# Antibody replacements against a Eubacterium nuclease-like protein

The surface covered by the modelled antibody ran across helices, strands and their connecting loops, and mixed charged side chains with aromatic and other nonpolar ones. It belonged to a Phage-Barnase-EndoU-ColicinE5/D-RelE like nuclease 3 domain-containing protein from Eubacterium, of which the sequence below may be a single domain. All structures and outcomes here were predicted by computation, and none was checked by experiment.

Target sequence: MVDFNKMIKAGEYLPEFNLVTQSNLPCGPIYQSKGLRVHIEKRHPDCLAYLPHISEMLEFPDYIGKNPKEPNSIEIVKHYDANIMVAIKLDLKNDYLFIASLYAISDGKLKKHLNSGRLKPVCSLSLDLDAFFEKPYNESIKE

Starting antibody variable domains (Fv): VH: QVQLVQSGAELKKPGSSVKVSCKASGYDFIFYYINWVKQAPGQGLEWIGRIRPYNNEIHYNQDFKDKATLTVDKSTNTAYMELSSLRSEDTAVYYCARSDISSFEDWGQGTLVTVSS VL: DIQMTQSPSTLSASVGDRVTITCKASENIELSLSWYQQKPGKAPKLLIYGASKLHTGVPSRFSGSGSGTDFTLTISSLQPDDFATYYCGQYSGFKYTFGQGTKVEVK

Here is the predicted structure of the unmutated complex.
Amino acid sequence: MVDFNKMIKAGEYLPEFNLVTQSNLPCGPIYQSKGLRVHIEKRHPDCLAYLPHISEMLEFPDYIGKNPKEPNSIEIVKHYDANIMVAIKLDLKNDYLFIASLYAISDGKLKKHLNSGRLKPVCSLSLDLDAFFEKPYNESIKE
Amino acid sequence: QVQLVQSGAELKKPGSSVKVSCKASGYDFIFYYINWVKQAPGQGLEWIGRIRPYNNEIHYNQDFKDKATLTVDKSTNTAYMELSSLRSEDTAVYYCARSDISSFEDWGQGTLVTVSS
Amino acid sequence: DIQMTQSPSTLSASVGDRVTITCKASENIELSLSWYQQKPGKAPKLLIYGASKLHTGVPSRFSGSGSGTDFTLTISSLQPDDFATYYCGQYSGFKYTFGQGTKVEVK
Repeated sequence: MVDFNKMIKAGEYLPEFNLVTQSNLPCGPIYQSKGLRVHIEKRHPDCLAYLPHISEMLEFPDYIGKNPKEPNSIEIVKHYDANIMVAIKLDLKNDYLFIASLYAISDGKLKKHLNSGRLKPVCSLSLDLDAFFEKPYNESIKE
Repeated sequence: QVQLVQSGAELKKPGSSVKVSCKASGYDFIFYYINWVKQAPGQGLEWIGRIRPYNNEIHYNQDFKDKATLTVDKSTNTAYMELSSLRSEDTAVYYCARSDISSFEDWGQGTLVTVSS
Repeated sequence: DIQMTQSPSTLSASVGDRVTITCKASENIELSLSWYQQKPGKAPKLLIYGASKLHTGVPSRFSGSGSGTDFTLTISSLQPDDFATYYCGQYSGFKYTFGQGTKVEVK
């Protein structure tokens, strides 16, 4: 039996996440273990600054999707200066959702996933994907 | 180069409202937060809230949720803050500031709002 | 809500002095701490982000350190241009919180 009092509730898995990703994951709390920081430090140290903002990313994601090679999982993306992907998985043994990882993806990879349908815009985005990634804004902002 | 240009000073009577503008240039307006910050005379900085035009994502400081209303006009790259039911304690300089997540990288010049009977 | 407490409130210093300003968060904020400089009649200006990273164009005499709850801004050798008020700030829990400020003035 998992002691949820020793975990941090990071956010809520909503029914529309299942609808958008054609998944059947349990709606309810998404948890963050205390080990997540150590994992990010080892694997994705450039993303440590985003760790305190996971709850905001879960409540206000820009894109939602599913890695077809990872069953019982979903992914969300928040487009800051970097495209931050949060991987969410189901613990099959204990039947709860948890943050598996947090990392950056390139604009090219984001465009590829949007074009393939792996990631889908949350809300009705009116932006042209090609215009979004070709705007000089991304170049000038990085300066 | 990033610029945030705010509307000019306002002199208002108690009970009225004011709408301050913040025109942005030099970056892609829809992907960054515009924050609003209050500084009363001789006082520190107080965050009012922020808006991200991409999805009209808005976050208010709870202390200001009944005082301030944040909007954007994407066609003119302009953010607005409206203060309602003005009182003397609303007299302050109000700044807009651009952020990604947590740091305010670029600031407007400030707008003085004076509430006087 | 997270409270940010700066100390000292006012600091008198001379050109050439090493100046240290502290900021204490009421809860662990990891590295999510920024430092701002403000001169009279001017907008604040970002100095340090991520607790220790220098913003573009900021002189190297400024440095930041700390993590968790205790943070420090250091000016290694105070210059005339550095007499100003300094604020720490952080964003978490859908709220941005500033410290109350530290005024650095001529001794």

Numbering is sequential along each chain and follows no antibody scheme. Antibody residues are labelled heavy-chain or light-chain, and their binding loops are called CDRs. Each design was made from, and compared with, the best one so far, called the working design.

## Asparagine in place of light-chain Ser32

This CDR-L1 replacement made predicted binding stronger. The starting antibody had no reliable placement on the target, whereas the new one docked with the asparagine grazing target Ala49, Pro52 and His53. An amide reaches farther than a serine hydroxyl and may have suited the nearby polar groups, although such light contact explained little. This became the working design.

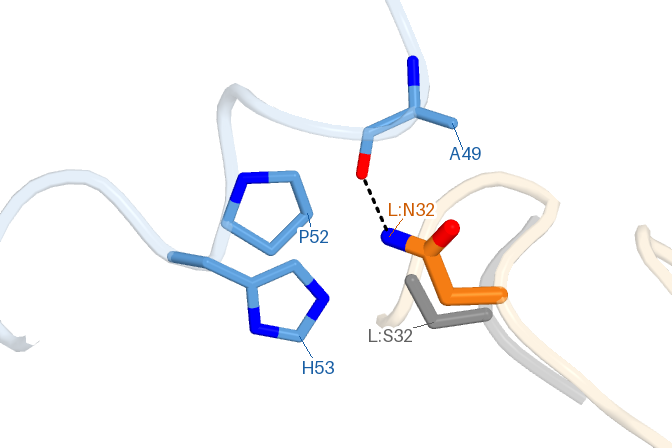
Asparagine (orange) in place of light-chain Ser32 (gray) beside target Ala49, Pro52 and His53 (blue), with the old antibody superimposed on the new pose. The close-ups each come from a single predicted structure, whose polar contacts are dashed; the description keeps to bonds found in a majority of the models.

## Leucine in place of heavy-chain Asp100

Predicted binding was much weaker with this CDR-H3 replacement. The aspartate had rested against target Tyr80 and Asp81 and hydrogen-bonded to the latter's backbone. Leucine removed the like-charge pairing with target Asp81 but could not form that bond, and the antibody no longer docked reliably. A small polar group apparently mattered more here than relief from repulsion, and aspartate was kept.

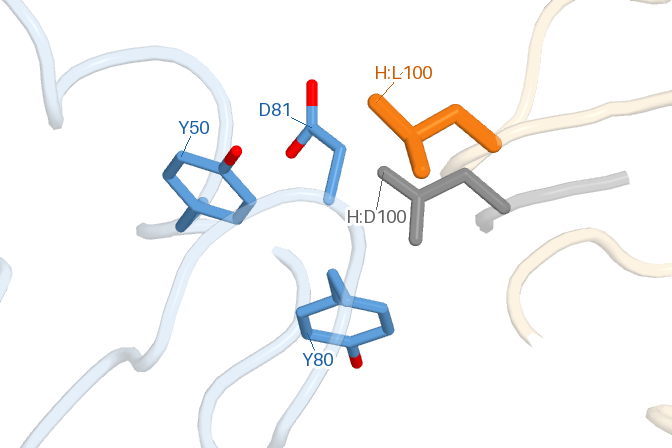
Leucine in place of heavy-chain Asp100, with target Tyr50, Tyr80 and Asp81.

## Lysine in place of heavy-chain Phe31

Lysine at this CDR-H1 position left predicted binding essentially unchanged. It lay against target His79 as the phenylalanine had, suggesting that the contact did not require a ring. The antibody shifted, losing hydrogen bonds from heavy-chain Tyr33 to target Glu56 and from heavy-chain Asn55 to target Asp62. The replacement was not carried forward.

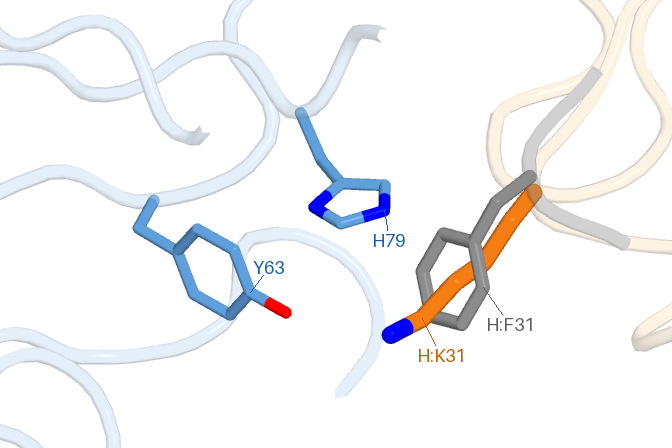
Lysine in place of heavy-chain Phe31, with target Tyr63 and His79.

## Glutamate in place of heavy-chain Phe31, tyrosine in place of light-chain Glu30, serine in place of light-chain Asn32

Together these replacements gave much weaker predicted binding and were discarded. No dependable complex emerged. In CDR-L1, tyrosine removed the charge that had paired with target Arg37, and serine undid the earlier gain. The new glutamate also put an acid where a ring had met target His79. Any of these could have contributed.

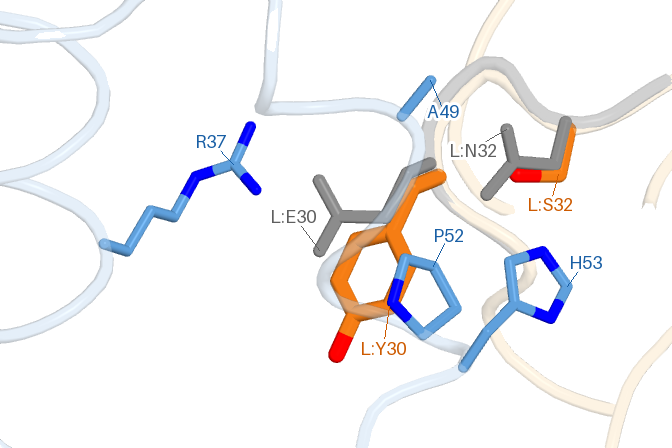
Tyrosine in place of light-chain Glu30 and serine in place of light-chain Asn32, overlaid on the earlier pose with target Arg37, Ala49, Pro52 and His53.

## Leucine in place of heavy-chain Phe31, phenylalanine in place of heavy-chain Arg50, aspartate in place of light-chain Glu30

This design was predicted to bind much more weakly and was dropped. Its placement was uncertain. Previously, heavy-chain Arg50 in CDR-H2 had formed a salt bridge with target Glu56, as had light-chain Glu30 with target Arg37. Phenylalanine carried no charge, and the shorter aspartate may have fallen out of reach, but neither effect was separated from that of leucine at the target His79 contact.

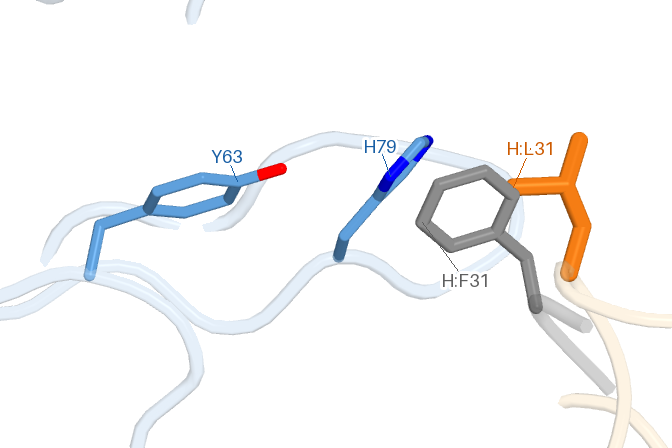
Leucine in place of heavy-chain Phe31, overlaid on the earlier pose with target Tyr63 and His79.

## Leucine in place of heavy-chain Tyr32, histidine in place of heavy-chain Asn55, methionine in place of heavy-chain His59

Predicted binding weakened, so the working design stood. In CDR-H1, the tyrosine had touched and hydrogen-bonded to target Asp81. In CDR-H2, the asparagine had bonded to target Asp62, and heavy-chain His59 had leaned on target Glu56 and Phe60. The variant could not be placed with confidence, perhaps because several partners of the target's acids changed at once.

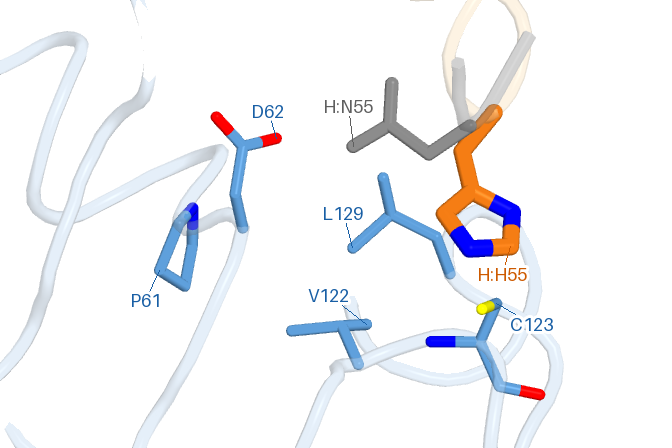
Histidine in place of heavy-chain Asn55, with target Pro61, Asp62, Val122, Cys123 and Leu129.

## Threonine in place of light-chain Asn32

Threonine gave weaker predicted binding, and asparagine stayed. The light contacts with target Ala49, Pro52 and His53 gave way to an unsettled placement. Serine and threonine had now both fared worse than asparagine, suggesting that this spot suited an amide better than a short hydroxyl side chain.

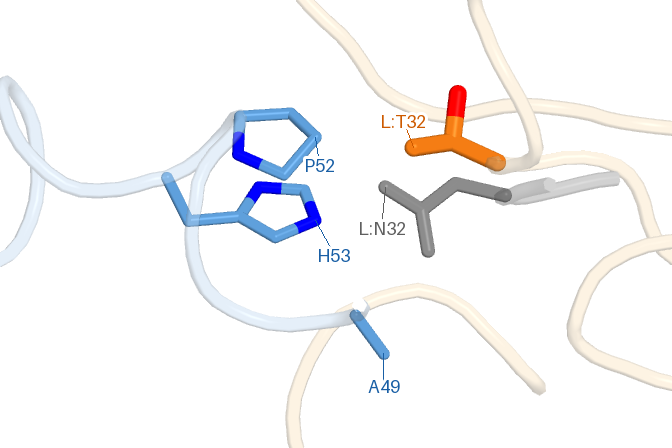
Threonine in place of light-chain Asn32, with target Ala49, Pro52 and His53.

## Asparagine in place of heavy-chain Tyr33

This CDR-H1 replacement greatly weakened predicted binding and was rejected. The tyrosine had hydrogen-bonded to target Glu56 and Lys78, and without it no convincing complex was found. Asparagine can also form hydrogen bonds, but it was probably too short to reach the same partners.

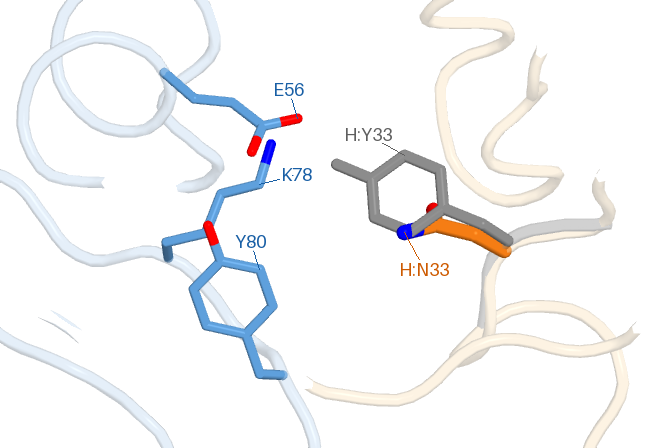
Asparagine in place of heavy-chain Tyr33, overlaid on the earlier pose with target Glu56, Lys78 and Tyr80.

## Threonine in place of heavy-chain Tyr33

With threonine, predicted binding was also much weaker. A hydroxyl remained, but close to the backbone, and the docking was unreliable. Both results at this position suggested that tyrosine's ring filled space while carrying its hydroxyl out to target Glu56 and Lys78. Tyrosine was retained.

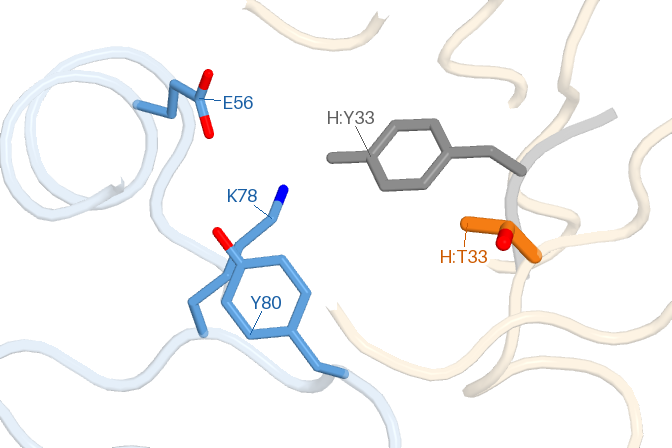
Threonine in place of heavy-chain Tyr33, with target Glu56, Lys78 and Tyr80.

## Threonine in place of light-chain Ser92

Predicted binding grew stronger, and this CDR-L3 replacement joined the working design. Neither side chain touched the target consistently, and the hydrogen bond from heavy-chain Asn55 to target Asp62 disappeared, so the contacts did not explain the gain. Threonine's branched side chain may have steadied the loop.

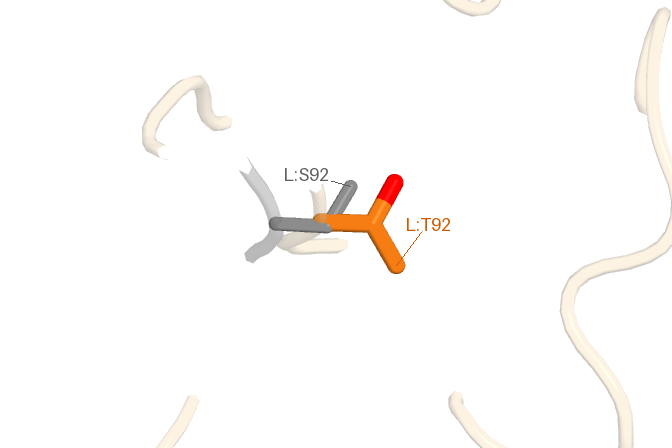
Threonine in place of light-chain Ser92, with no target residue near enough to draw.

## Arginine in place of heavy-chain Phe31, phenylalanine in place of heavy-chain Ile101, arginine in place of light-chain Gly93

The combination strengthened predicted binding and became the working design. In CDR-H3, isoleucine had lain against target Tyr50, His53 and Tyr80, and the broader phenylalanine kept those neighbors while reaching target Ala49 and Asp81. Heavy-chain Arg31 only brushed target Tyr63 and His79, and light-chain Arg93 in CDR-L3 skimmed target Pro52, where glycine had made no lasting contact.

The antibody also moved. Heavy-chain Asn55 regained its bond to target Asp62, heavy-chain Glu57 drew near that same negative charge, and light-chain Glu30 settled against target Leu48. Heavy-chain Tyr32 and Asp100 lost their hydrogen bonds to target Asp81, and the aspartate left target Tyr80. A ring on an aromatic patch was a plausible source of the gain, as was added positive charge near an acidic surface, but no replacement was tested alone.

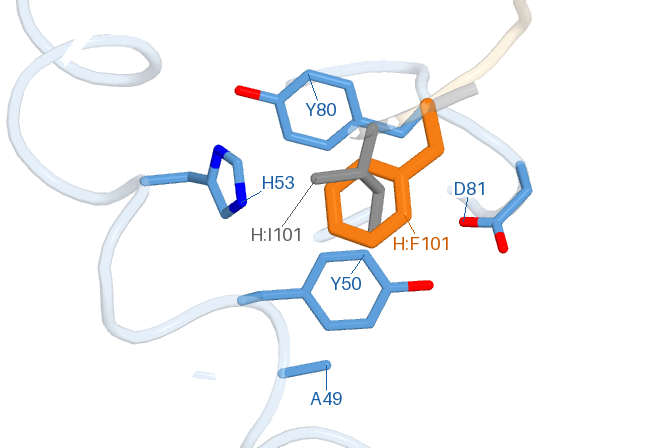
Phenylalanine in place of heavy-chain Ile101, with target Ala49, Tyr50, His53, Tyr80 and Asp81.

## Aspartate in place of light-chain Tyr91

Much weaker predicted binding followed this CDR-L3 replacement, which was not kept. Tyrosine had pressed against target His53 and Glu56 and hydrogen-bonded to the latter. Aspartate preserved only the bond from its own backbone to target His53. Light-chain Glu30 also lost contact with target Leu48, and light-chain Asn32 lost a hydrogen bond to target His53. New bonds from heavy-chain Tyr33 to target Glu56 and from heavy-chain Asn55 to the backbone of target Pro61 apparently did not compensate.

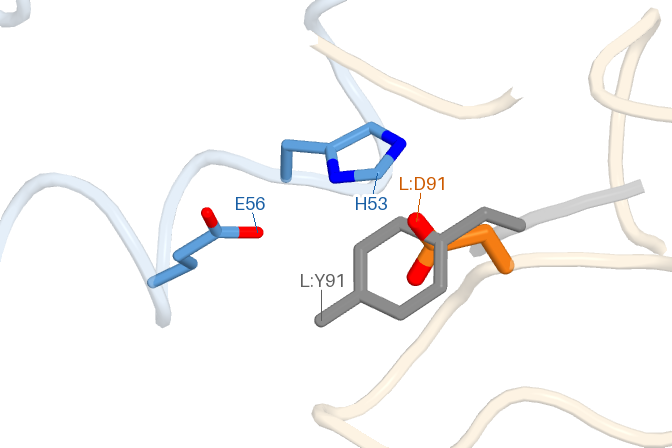
Aspartate in place of light-chain Tyr91, with target His53 and Glu56.

## Lysine in place of light-chain Tyr91

Lysine likewise made predicted binding much weaker. Although its charge could in principle have complemented target Glu56, the antibody found no clear docking position. With both an acid and a base faring poorly, the likelier need was for tyrosine's flat ring and hydroxyl, which stayed in the working design.

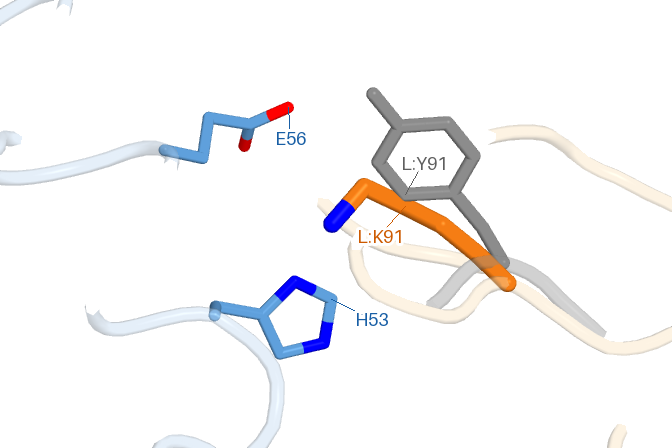
Lysine in place of light-chain Tyr91, overlaid on the earlier pose with target His53 and Glu56.

## Phenylalanine in place of heavy-chain Arg31, tyrosine in place of heavy-chain Ile58, glycine in place of light-chain Glu30

Predicted binding was far weaker, and the design was set aside. Glycine removed the side chain that had paired with target Arg37 and rested on target Leu48 and Pro52. The old heavy-chain contacts had been slight, from arginine to target Tyr63 and His79 and from the CDR-H2 isoleucine to target Phe60. Losing the glutamate was a plausible cause, but without a trustworthy complex, crowding by the new rings could not be excluded.

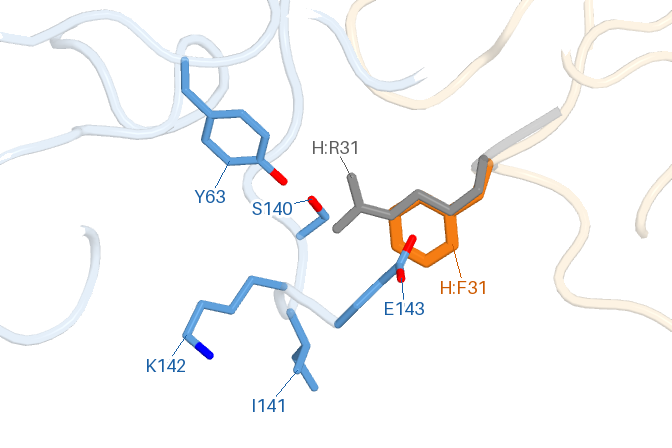
Phenylalanine in place of heavy-chain Arg31, overlaid on the earlier pose with target Tyr63 and Ser140 through Glu143.

## Isoleucine in place of heavy-chain Arg31, isoleucine in place of heavy-chain Tyr54, glycine in place of light-chain Phe94

These replacements sharply weakened predicted binding and were not adopted. The CDR-L3 phenylalanine had covered target Ser55, Glu56, Glu59 and Phe60, whereas glycine made no steady contact, and neither did heavy-chain Ile31. In CDR-H2, tyrosine's packing against target Asp62 gave way to a faint touch on target Cys123. The antibody shifted, and heavy-chain His59 gained a hydrogen bond to target Glu56. Lost aromatic packing probably contributed, though the individual shares were unknown.

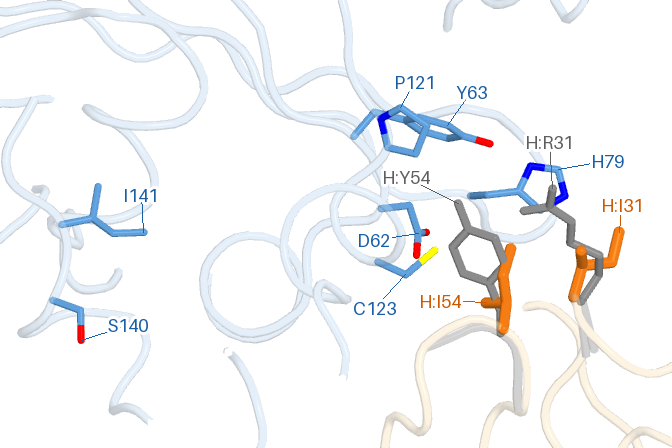
Isoleucines in place of heavy-chain Tyr54 and Arg31, with target residues including Asp62, Tyr63, His79 and Cys123.

## Lysine in place of heavy-chain His59, valine in place of heavy-chain Phe101, tyrosine in place of light-chain Phe94

The prediction was for much weaker binding, leaving the working design as it was. Valine offered less surface to the patch around target Tyr50, His53 and Tyr80, while lysine and tyrosine altered side chains that had met target Glu56 and Phe60. The complex was too uncertain to show which disturbance mattered.

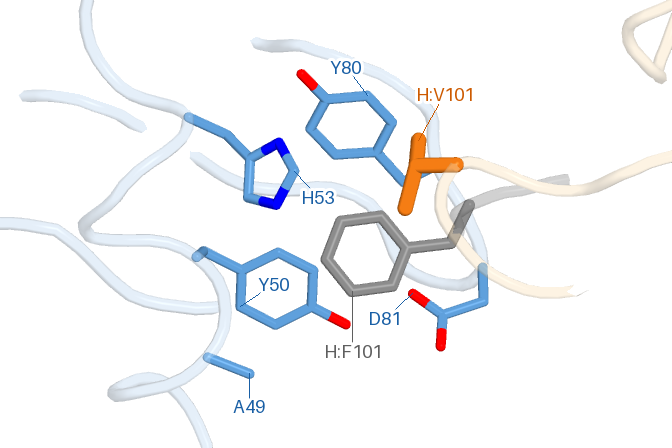
Valine in place of heavy-chain Phe101, overlaid on the earlier pose with target Ala49, Tyr50, His53, Tyr80 and Asp81.

## Serine in place of heavy-chain Arg31, isoleucine in place of heavy-chain Glu57, methionine in place of light-chain Phe94

Predicted binding became much weaker, and none of these replacements was kept. The CDR-H2 glutamate, despite lying near target Glu56 and Asp62, had formed a salt bridge with target Lys78 and touched target Phe60. Isoleucine could not make that bridge, methionine exchanged a well-packed ring for a flexible chain, and serine removed a peripheral charge. The antibody lacked a reliable placement, and the causes could not be separated.

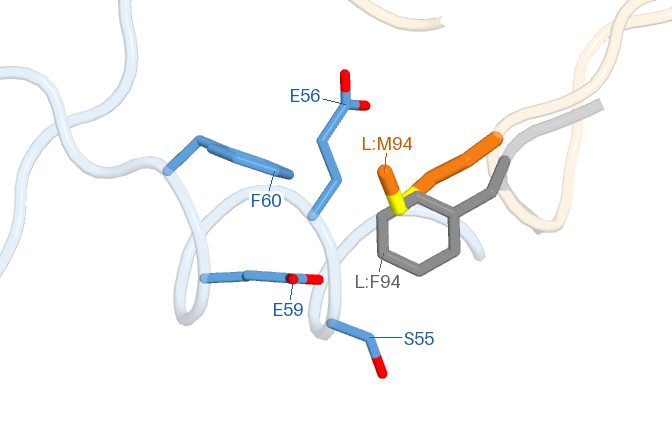
Methionine in place of light-chain Phe94, with target Ser55, Glu56, Glu59 and Phe60.

## The resulting antibody

The best design overall carried heavy-chain Arg31 and Phe101 with light-chain Asn32, Thr92 and Arg93. Its predicted binding was much stronger than that of the starting antibody, and its interface was modelled with moderate confidence.

Final sequences: VH: QVQLVQSGAELKKPGSSVKVSCKASGYDFIRYYINWVKQAPGQGLEWIGRIRPYNNEIHYNQDFKDKATLTVDKSTNTAYMELSSLRSEDTAVYYCARSDFSSFEDWGQGTLVTVSS VL: DIQMTQSPSTLSASVGDRVTITCKASENIELNLSWYQQKPGKAPKLLIYGASKLHTGVPSRFSGSGSGTDFTLTISSLQPDDFATYYCGQYTRFKYTFGQGTKVEVK

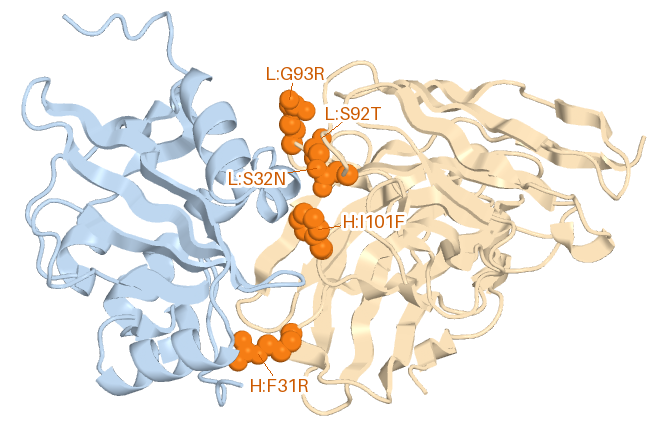
The whole final complex, with the target pale blue, the antibody pale orange and side chains that differ from the start as orange spheres.

## What the predictions favored at this surface

The predictions favored aromatic side chains around target His53 and Glu56. The clearest cases were light-chain Tyr91, which lay against both, and heavy-chain Tyr33, which reached target Lys78. Light-chain Phe94 against target Phe60 and heavy-chain Phe101 among target Tyr50, His53 and Tyr80 fitted the pattern, although they were changed only in combinations.

In the light chain, single replacements favored the amide of Asn32, which ultimately hydrogen-bonded to target His53 and the backbone of target Ala49, and the branched side chain of Thr92, which came to rest on target Pro52. Complementary charges completed the modelled interface, though none of these pairs was tested alone: light-chain Glu30 with target Arg37, and heavy-chain Arg50, Arg52 and Glu57 with target Glu56, Asp62 and Lys78, respectively. Heavy-chain position 31 appeared more tolerant, accepting lysine as readily as phenylalanine.

The predictions argued against trading those key tyrosines for small or charged side chains, and against combinations that stripped salt bridges or well-packed rings. They also disfavored leucine in place of heavy-chain Asp100, so a nearby like charge was not by itself a reason to make a polar residue hydrophobic.